# Reading a nanobody interface through its substitutions

The target, an alanine and proline rich membrane protein from the Mycobacterium simiae complex: MGLLAVATSSRQVFDAGSRYLSTKLAEQPATPPDLAAAIQKLANIYQQLAIDYLAEAPDSETNPLIRAGTDAHTTIEGLCK

The starting nanobody: QVQLQESGGGLVQPGGSLRLSCSASGSDFFLIGMGWYRQALGKQRELVANIRRSGSTNYIDSVKGRFTISRDNAKNMVYLQMNSLKPEDTAVYFCNAAALDFGGLFTLLTYWGQGTQVTVSS

This is the structural model for those sequences.
Amino acid sequence: MGLLAVATSSRQVFDAGSRYLSTKLAEQPATPPDLAAAIQKLANIYQQLAIDYLAEAPDSETNPLIRAGTDAHTTIEGLCK
Amino acid sequence: QVQLQESGGGLVQPGGSLRLSCSASGSDFFLIGMGWYRQALGKQRELVANIRRSGSTNYIDSVKGRFTISRDNAKNMVYLQMNSLKPEDTAVYFCNAAALDFGGLFTLLTYWGQGTQVTVSS
Repeated sequence: MGLLAVATSSRQVFDAGSRYLSTKLAEQPATPPDLAAAIQKLANIYQQLAIDYLAEAPDSETNPLIRAGTDAHTTIEGLCK
Repeated sequence: QVQLQESGGGLVQPGGSLRLSCSASGSDFFLIGMGWYRQALGKQRELVANIRRSGSTNYIDSVKGRFTISRDNAKNMVYLQMNSLKPEDTAVYFCNAAALDFGGLFTLLTYWGQGTQVTVSS
């Protein structure tokens, strides 16, 4: 991941992750609807995390989003089988 | 993938000091933050302190002024300096990390160490 090799902040890496997922989804119009929805959900979570880290939001706001991100990944893995 | 390894636990007298260390190793990851949790016998695991990649720290009230979390970015290390230890600090201390794993799926994961025992004799 070339962009992540230069990233120095959590905001930058989550922004990159959100953009990566959105771009991959747009490039793959035949993605099954349930998988596409799960990927969009993860991209939205990363966008919110990027905003929260930029705003220096407290752990009470970022921790639930981190958990939501790990849960969304589990959903995506299950749909890719 | 990230592996966490703790060290520095042990037996200490009240008022004494210990320094816990945790190393994060592996490939294809970006650390979001690291921290320390503890679990006393018969109790739920609780946050002690965490430090973000930015250097921003957070502590629970019972350890403020006594414990200091720090990190060494070049070594992927986090430390917990514990001063003025009390019997109620006795617990297993766990290193924790949140990381973005980009080895194929751009995955946000949390990782735990195996824990290191801290015992403060009364």

The site is mostly helical. It includes the target's aromatic Phe14, Tyr20, Tyr46 and Tyr53, its aliphatic Val13 and Ile66, and an acidic stretch from Glu56 to Asp59. The nanobody meets it with all three binding loops, CDR1 to CDR3. Residues are numbered sequentially along each chain, not by an antibody scheme.

All structures and outcomes here are computed predictions, with no measured affinities behind them. Each candidate is built from the best design so far, the incumbent, and compared with it. Substitutions are always in the binder.

## Ile32→Tyr

What happens when CDR1's Ile32 becomes tyrosine?

Prediction: The candidate ranks lower. Ile32 rests against the target's Ser10, Phe14 and Tyr53, while the tyrosine version cannot be placed reliably. The ring may fit poorly where a compact, branched side chain sat.

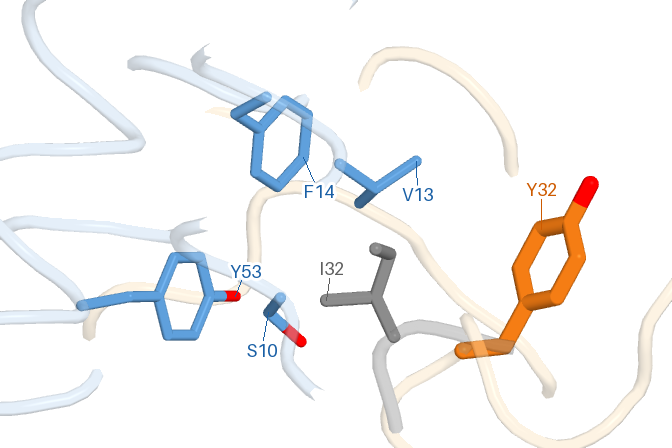
Ile32→Tyr overlaid on the incumbent's pose, with the old side chain gray, the new one orange, and target residues Ser10, Val13, Phe14 and Tyr53 blue. These views use one predicted model apiece and draw its polar contacts as dashes; the text counts only contacts that most of the models share.

## Arg52→Leu and Phe102→Leu

How do leucines fare at CDR2's position 52 and CDR3's position 102?

Prediction: The pair ranks lower. Arg52 touches the target's Tyr53, hydrogen-bonds to its Ala57 backbone and forms a salt bridge with its Asp59; Phe102 touches target Leu4. No dependable pose emerges. Leucine cannot make arginine's polar bonds, a plausible cause, though the substitutions are not separated.

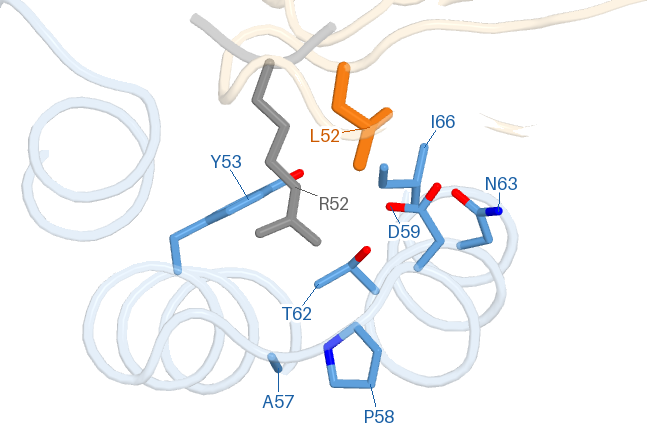
Arg52→Leu near target Tyr53, Ala57 and Asp59.

## Phe106→Gln

What does glutamine do in place of CDR3's Phe106?

Prediction: It ranks lower. The phenylalanine lies against target Leu4, Ala16, Gly17 and Tyr20, and its backbone hydrogen-bonds to Tyr46. With glutamine, the placement is uncertain. Small alanine and glycine residues leave a shallow helical surface that probably suits a flat, nonpolar ring.

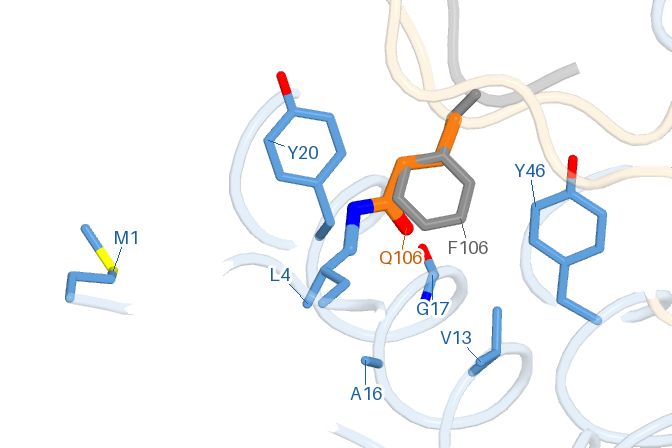
Phe106→Gln near target Leu4, Ala16, Gly17 and Tyr20.

## Arg52→Glu and Leu108→Glu

What follows from glutamates at both Arg52 and CDR3's Leu108?

Prediction: This candidate ranks lower and has no trustworthy pose. Glu52 would put negative charge by target Asp59. Glu108 would put it where leucine nestles against target Phe14, Tyr46 and Ile66. Either could be responsible.

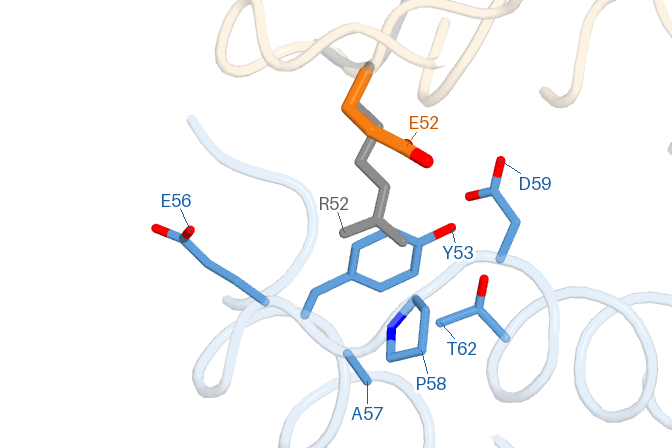
Arg52→Glu overlaid on the incumbent's pose, near target Tyr53, Glu56 and Asp59.

## Asn58→Thr and Phe102→Leu

How does threonine at CDR2's position 58 combine with leucine at 102?

Prediction: The combination ranks higher and becomes the incumbent. Asn58 only grazes target Asp59, whereas Thr58 sits against it and forms a hydrogen bond. Leu102 keeps the contact with target Leu4. Elsewhere, binder Phe30 reaches target Ser10, and binder Ala98 reaches Ile66.

Neither substitution earns sole credit. Still, Leu102's presence here points toward Arg52→Leu as the trouble in the earlier leucine pair.

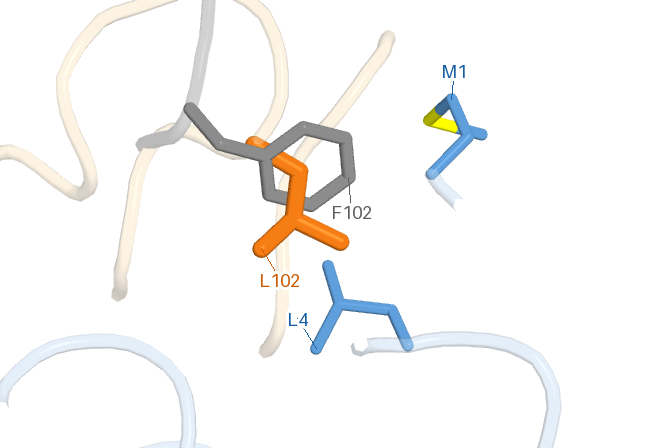
Phe102→Leu near target Met1 and Leu4.

## Gly104→Pro

What is the effect of proline at CDR3's Gly104?

Prediction: The design ranks lower. Gly104 has no lasting contact with the target, so lost contacts do not explain the candidate's uncertain pose. Proline restricts the backbone and may prevent a loop shape that glycine allows.

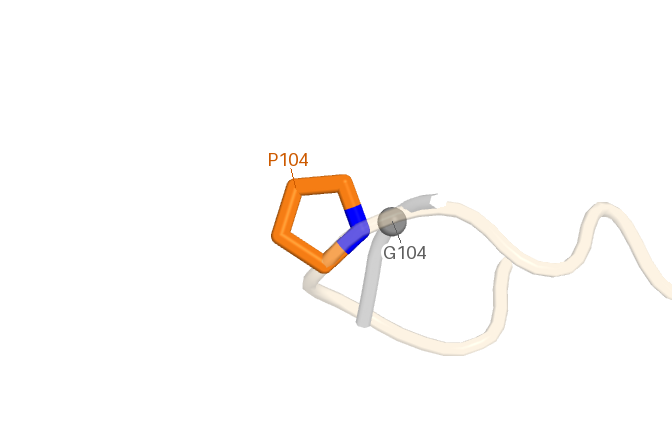
Gly104→Pro, with no target residue close enough to draw.

## Phe106→Glu

And glutamate at position 106?

Prediction: It ranks far lower, without a reliable pose. As with glutamine, the ring that covers target Ala16 and Gly17 is gone. Pressing a charge onto that nonpolar surface probably adds a further cost.

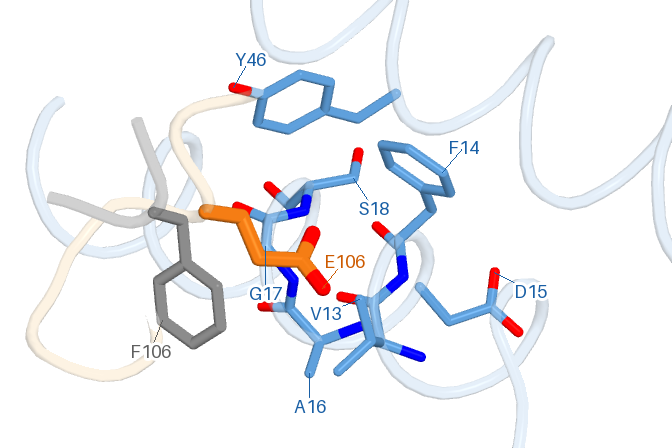
Phe106→Glu overlaid on the incumbent's pose, near target Val13, Ala16, Gly17 and Tyr46.

## Ser56→Arg

What changes when CDR2's Ser56 becomes arginine?

Prediction: The candidate ranks higher and is carried forward. Serine makes no persistent contact, but arginine lies along target Glu56 and hydrogen-bonds to its backbone. Glu56 also gains a salt bridge from binder Arg52 and a hydrogen bond from binder Ser54.

Binder Asn50 loses its hydrogen bond to target Asp59, and binder Ala98 slips from Ile66. Fuller engagement of the acidic loop appears to outweigh these losses.

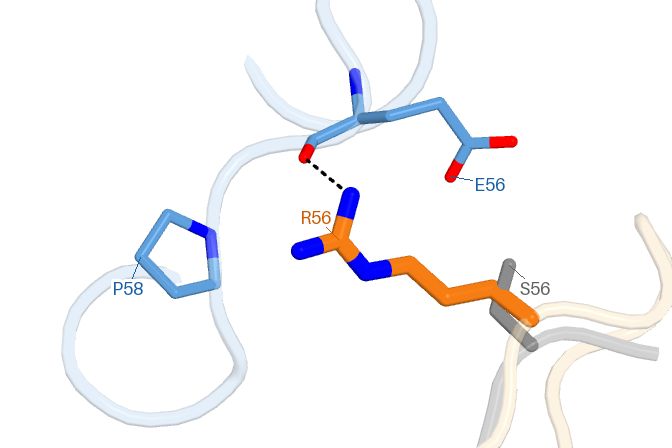
Ser56→Arg near target Glu56 and Pro58.

## Arg52→Lys and Thr107→Ser

What about two conservative swaps, lysine for Arg52 and serine for CDR3's Thr107?

Prediction: Together they rank far lower, and the pose becomes uncertain. In the incumbent, Arg52 bridges target Glu56 and Asp59 and hydrogen-bonds to Thr62 and the Ala57 backbone. Lysine keeps the charge but lacks the broad guanidinium group that can serve several partners. Serine, however, removes a methyl group from a residue touching target His73, so the cause remains ambiguous.

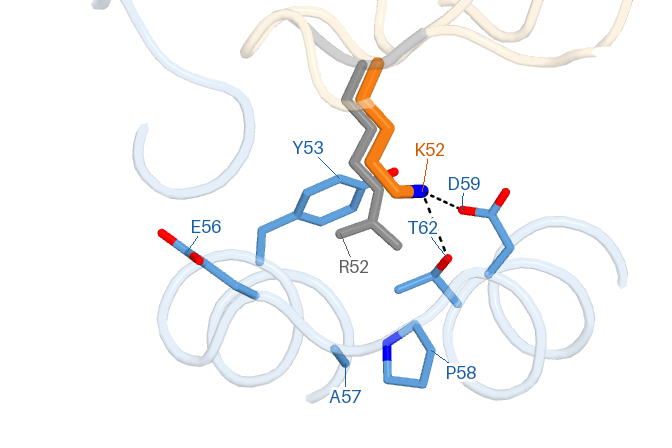
Arg52→Lys near target Glu56, Ala57, Asp59 and Thr62.

## Phe106→Gly

What if position 106 has no side chain?

Prediction: The glycine candidate ranks far lower. Phe106 now covers target Val13, Ala16, Gly17 and Tyr20, and without it no convincing pose is found. Glycine adds no charge, so the common thread among the replacements here seems to be loss of the large hydrophobic ring.

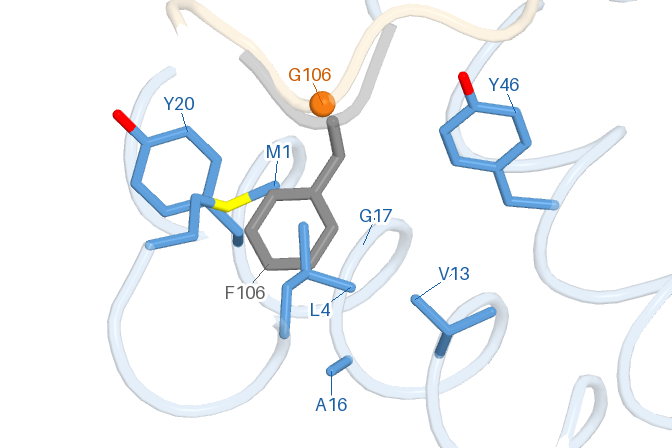
Phe106→Gly near target Val13, Ala16, Gly17 and Tyr20.

## Ile32→Leu

How does Ile32 compare with its isomer, leucine?

Prediction: Leucine ranks far lower. The incumbent's isoleucine touches target Phe14 and Tyr53; leucine keeps Phe14 but trades Tyr53 for Ser10. Binder Thr107 also gains a hydrogen bond to target His73. These modest shifts hardly explain so large a drop, but alongside the tyrosine result they suggest that isoleucine's shape matters.

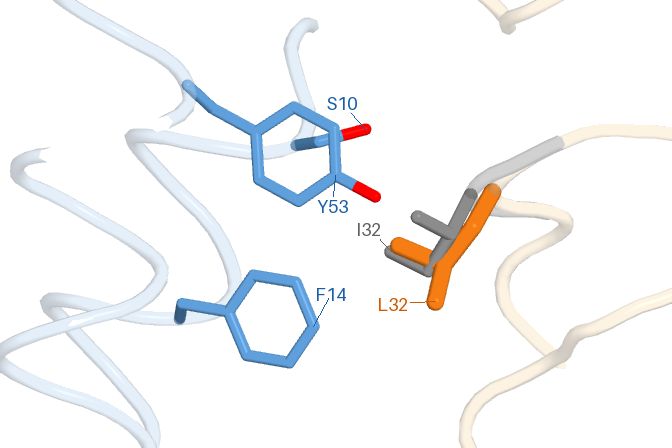
Ile32→Leu near target Ser10, Phe14 and Tyr53.

## Leu108→Arg

What does arginine do at position 108?

Prediction: It ranks far lower. Leu108 fits among target Phe14, Tyr46, Ile66 and Gly69, with a backbone hydrogen bond to Tyr46. The arginine candidate cannot be positioned with confidence. This hydrophobic patch probably resists charge, which also fits the earlier pair containing Glu108.

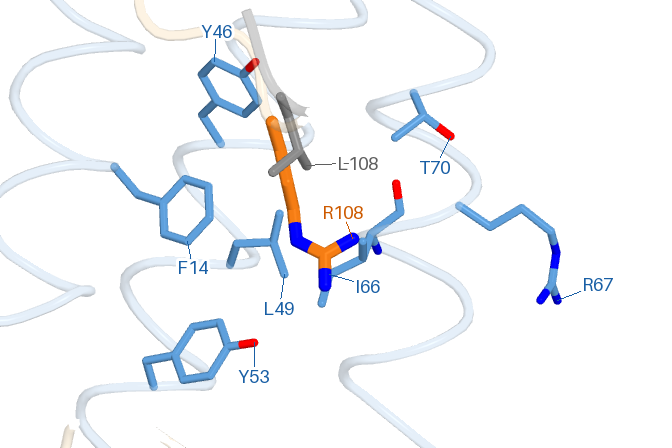
Leu108→Arg overlaid on the incumbent's pose, near target Phe14, Tyr46 and Ile66.

## Ala98→Leu

What comes of enlarging CDR3's Ala98 to leucine?

Prediction: This design ranks higher and takes over as incumbent. Alanine only brushes target Ile66, while leucine settles against it. The longer nonpolar side chain likely fills spare room at the edge of the hydrophobic patch.

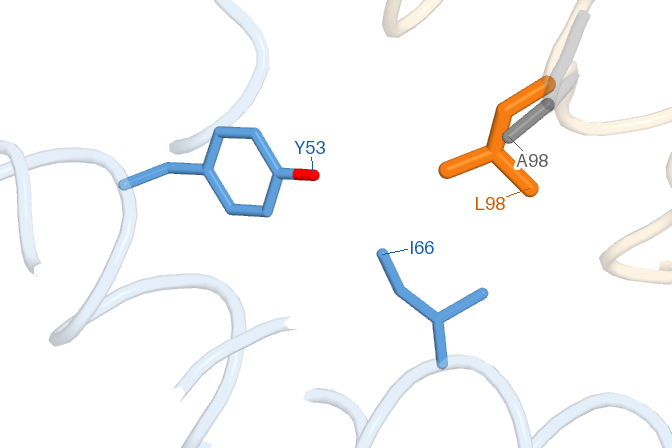
Ala98→Leu near target Tyr53 and Ile66.

## Thr107→Arg

How does arginine fare at position 107?

Prediction: The candidate ranks about the same, so the incumbent stays. Arginine keeps threonine's contact with target His73 and adds a salt bridge to Glu77. That bridge may be too exposed to water to contribute much.

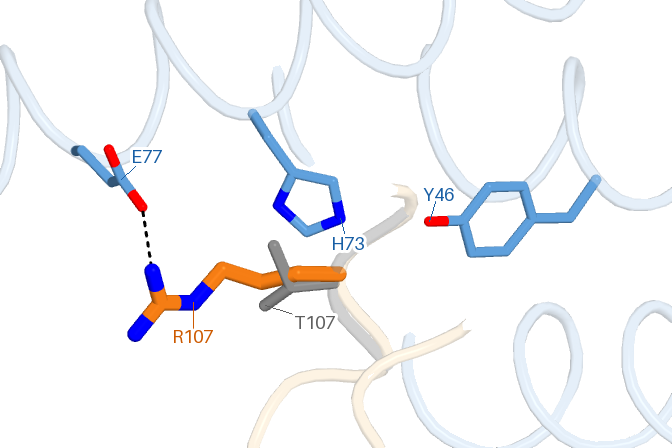
Thr107→Arg near target Tyr46, His73 and Glu77.

## Leu100→Val and Thr107→Arg

What if that arginine comes with valine in place of CDR3's Leu100?

Prediction: The pair is roughly level with the incumbent and is not kept. Leu100 touches target Val13, Phe14 and Tyr46; valine retains only Val13. Arg107 again meets target His73 and Glu77. Since arginine alone changes little, the shorter side chain at 100 appears tolerated, at least in this pairing.

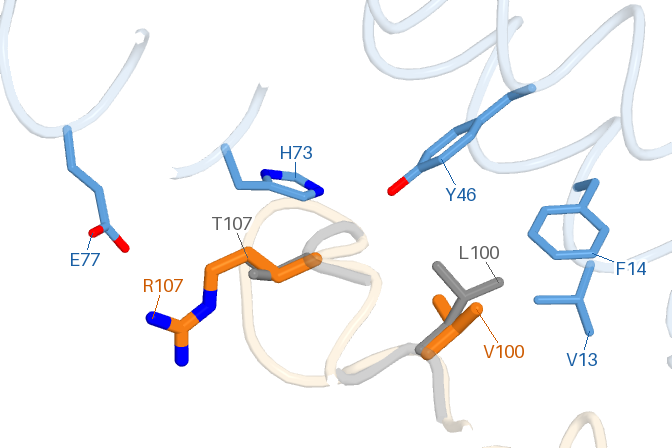
Leu100→Val and Thr107→Arg near target Val13, Phe14, Tyr46, His73 and Glu77.

## Arg53→Gln

What happens when CDR2's Arg53 becomes glutamine?

Prediction: The ranking hardly moves, and the incumbent stands. Arginine skims target Thr8 and Ser10, while glutamine hydrogen-bonds to the Thr8 backbone. The new bond may merely replace one with water.

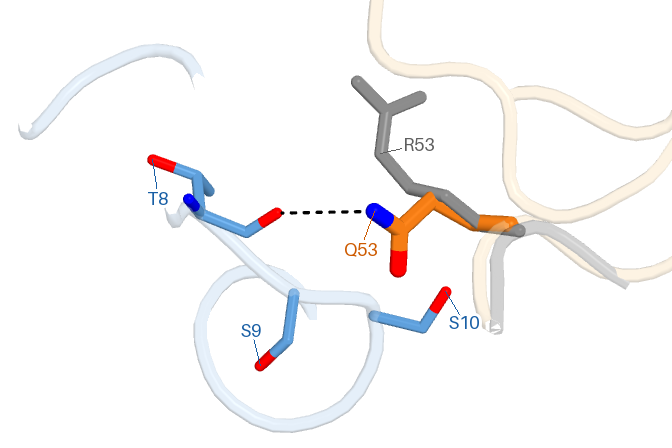
Arg53→Gln near target Thr8, Ser9 and Ser10.

## The resulting design

The best design carries Ser56→Arg, Asn58→Thr, Ala98→Leu and Phe102→Leu. It ranks far higher than the starting nanobody, and its interface is predicted with confidence.

Its sequence: QVQLQESGGGLVQPGGSLRLSCSASGSDFFLIGMGWYRQALGKQRELVANIRRSGRTTYIDSVKGRFTISRDNAKNMVYLQMNSLKPEDTAVYFCNALALDLGGLFTLLTYWGQGTQVTVSS

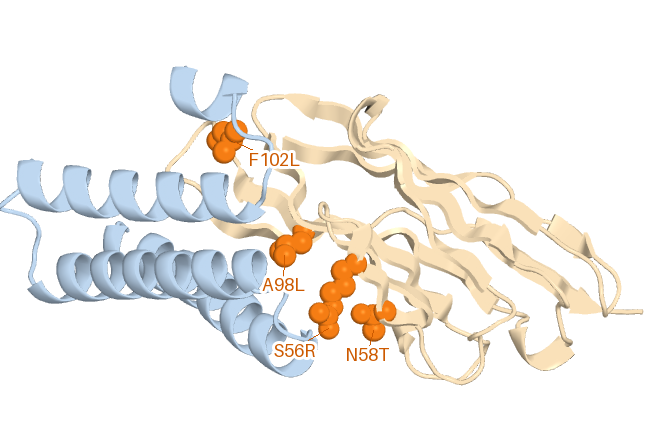
The whole final complex, with the target pale blue, the binder pale orange and side chains that differ from the start as orange spheres.

## What this target wants from a binder

The predictions favor well-fitted hydrophobic side chains on the target's helices. Binder Phe106 supplies a broad ring over target Ala16 and Gly17, Leu108 sits among Phe14, Tyr46 and Ile66, and both make backbone hydrogen bonds to Tyr46. The binder's Ile32 meets target Phe14 and Tyr53, and its Leu98 extends the packing against Ile66.

At the target's acidic loop, they favor arginines and hydrogen-bond donors. Binder Arg52 spans target Glu56 and Asp59, supported by binder Ser54, Arg56 and Thr58. Every candidate lacking Arg52 ranks lower, though each also carries another substitution.

They argue against polar residues or glycine at binder position 106, charge at 108, proline at 104, and tyrosine or even leucine at 32. Positions 53, 100 and 107 look more forgiving, but the extra polar bonds tried at 53 and 107 bring no clear predicted gain.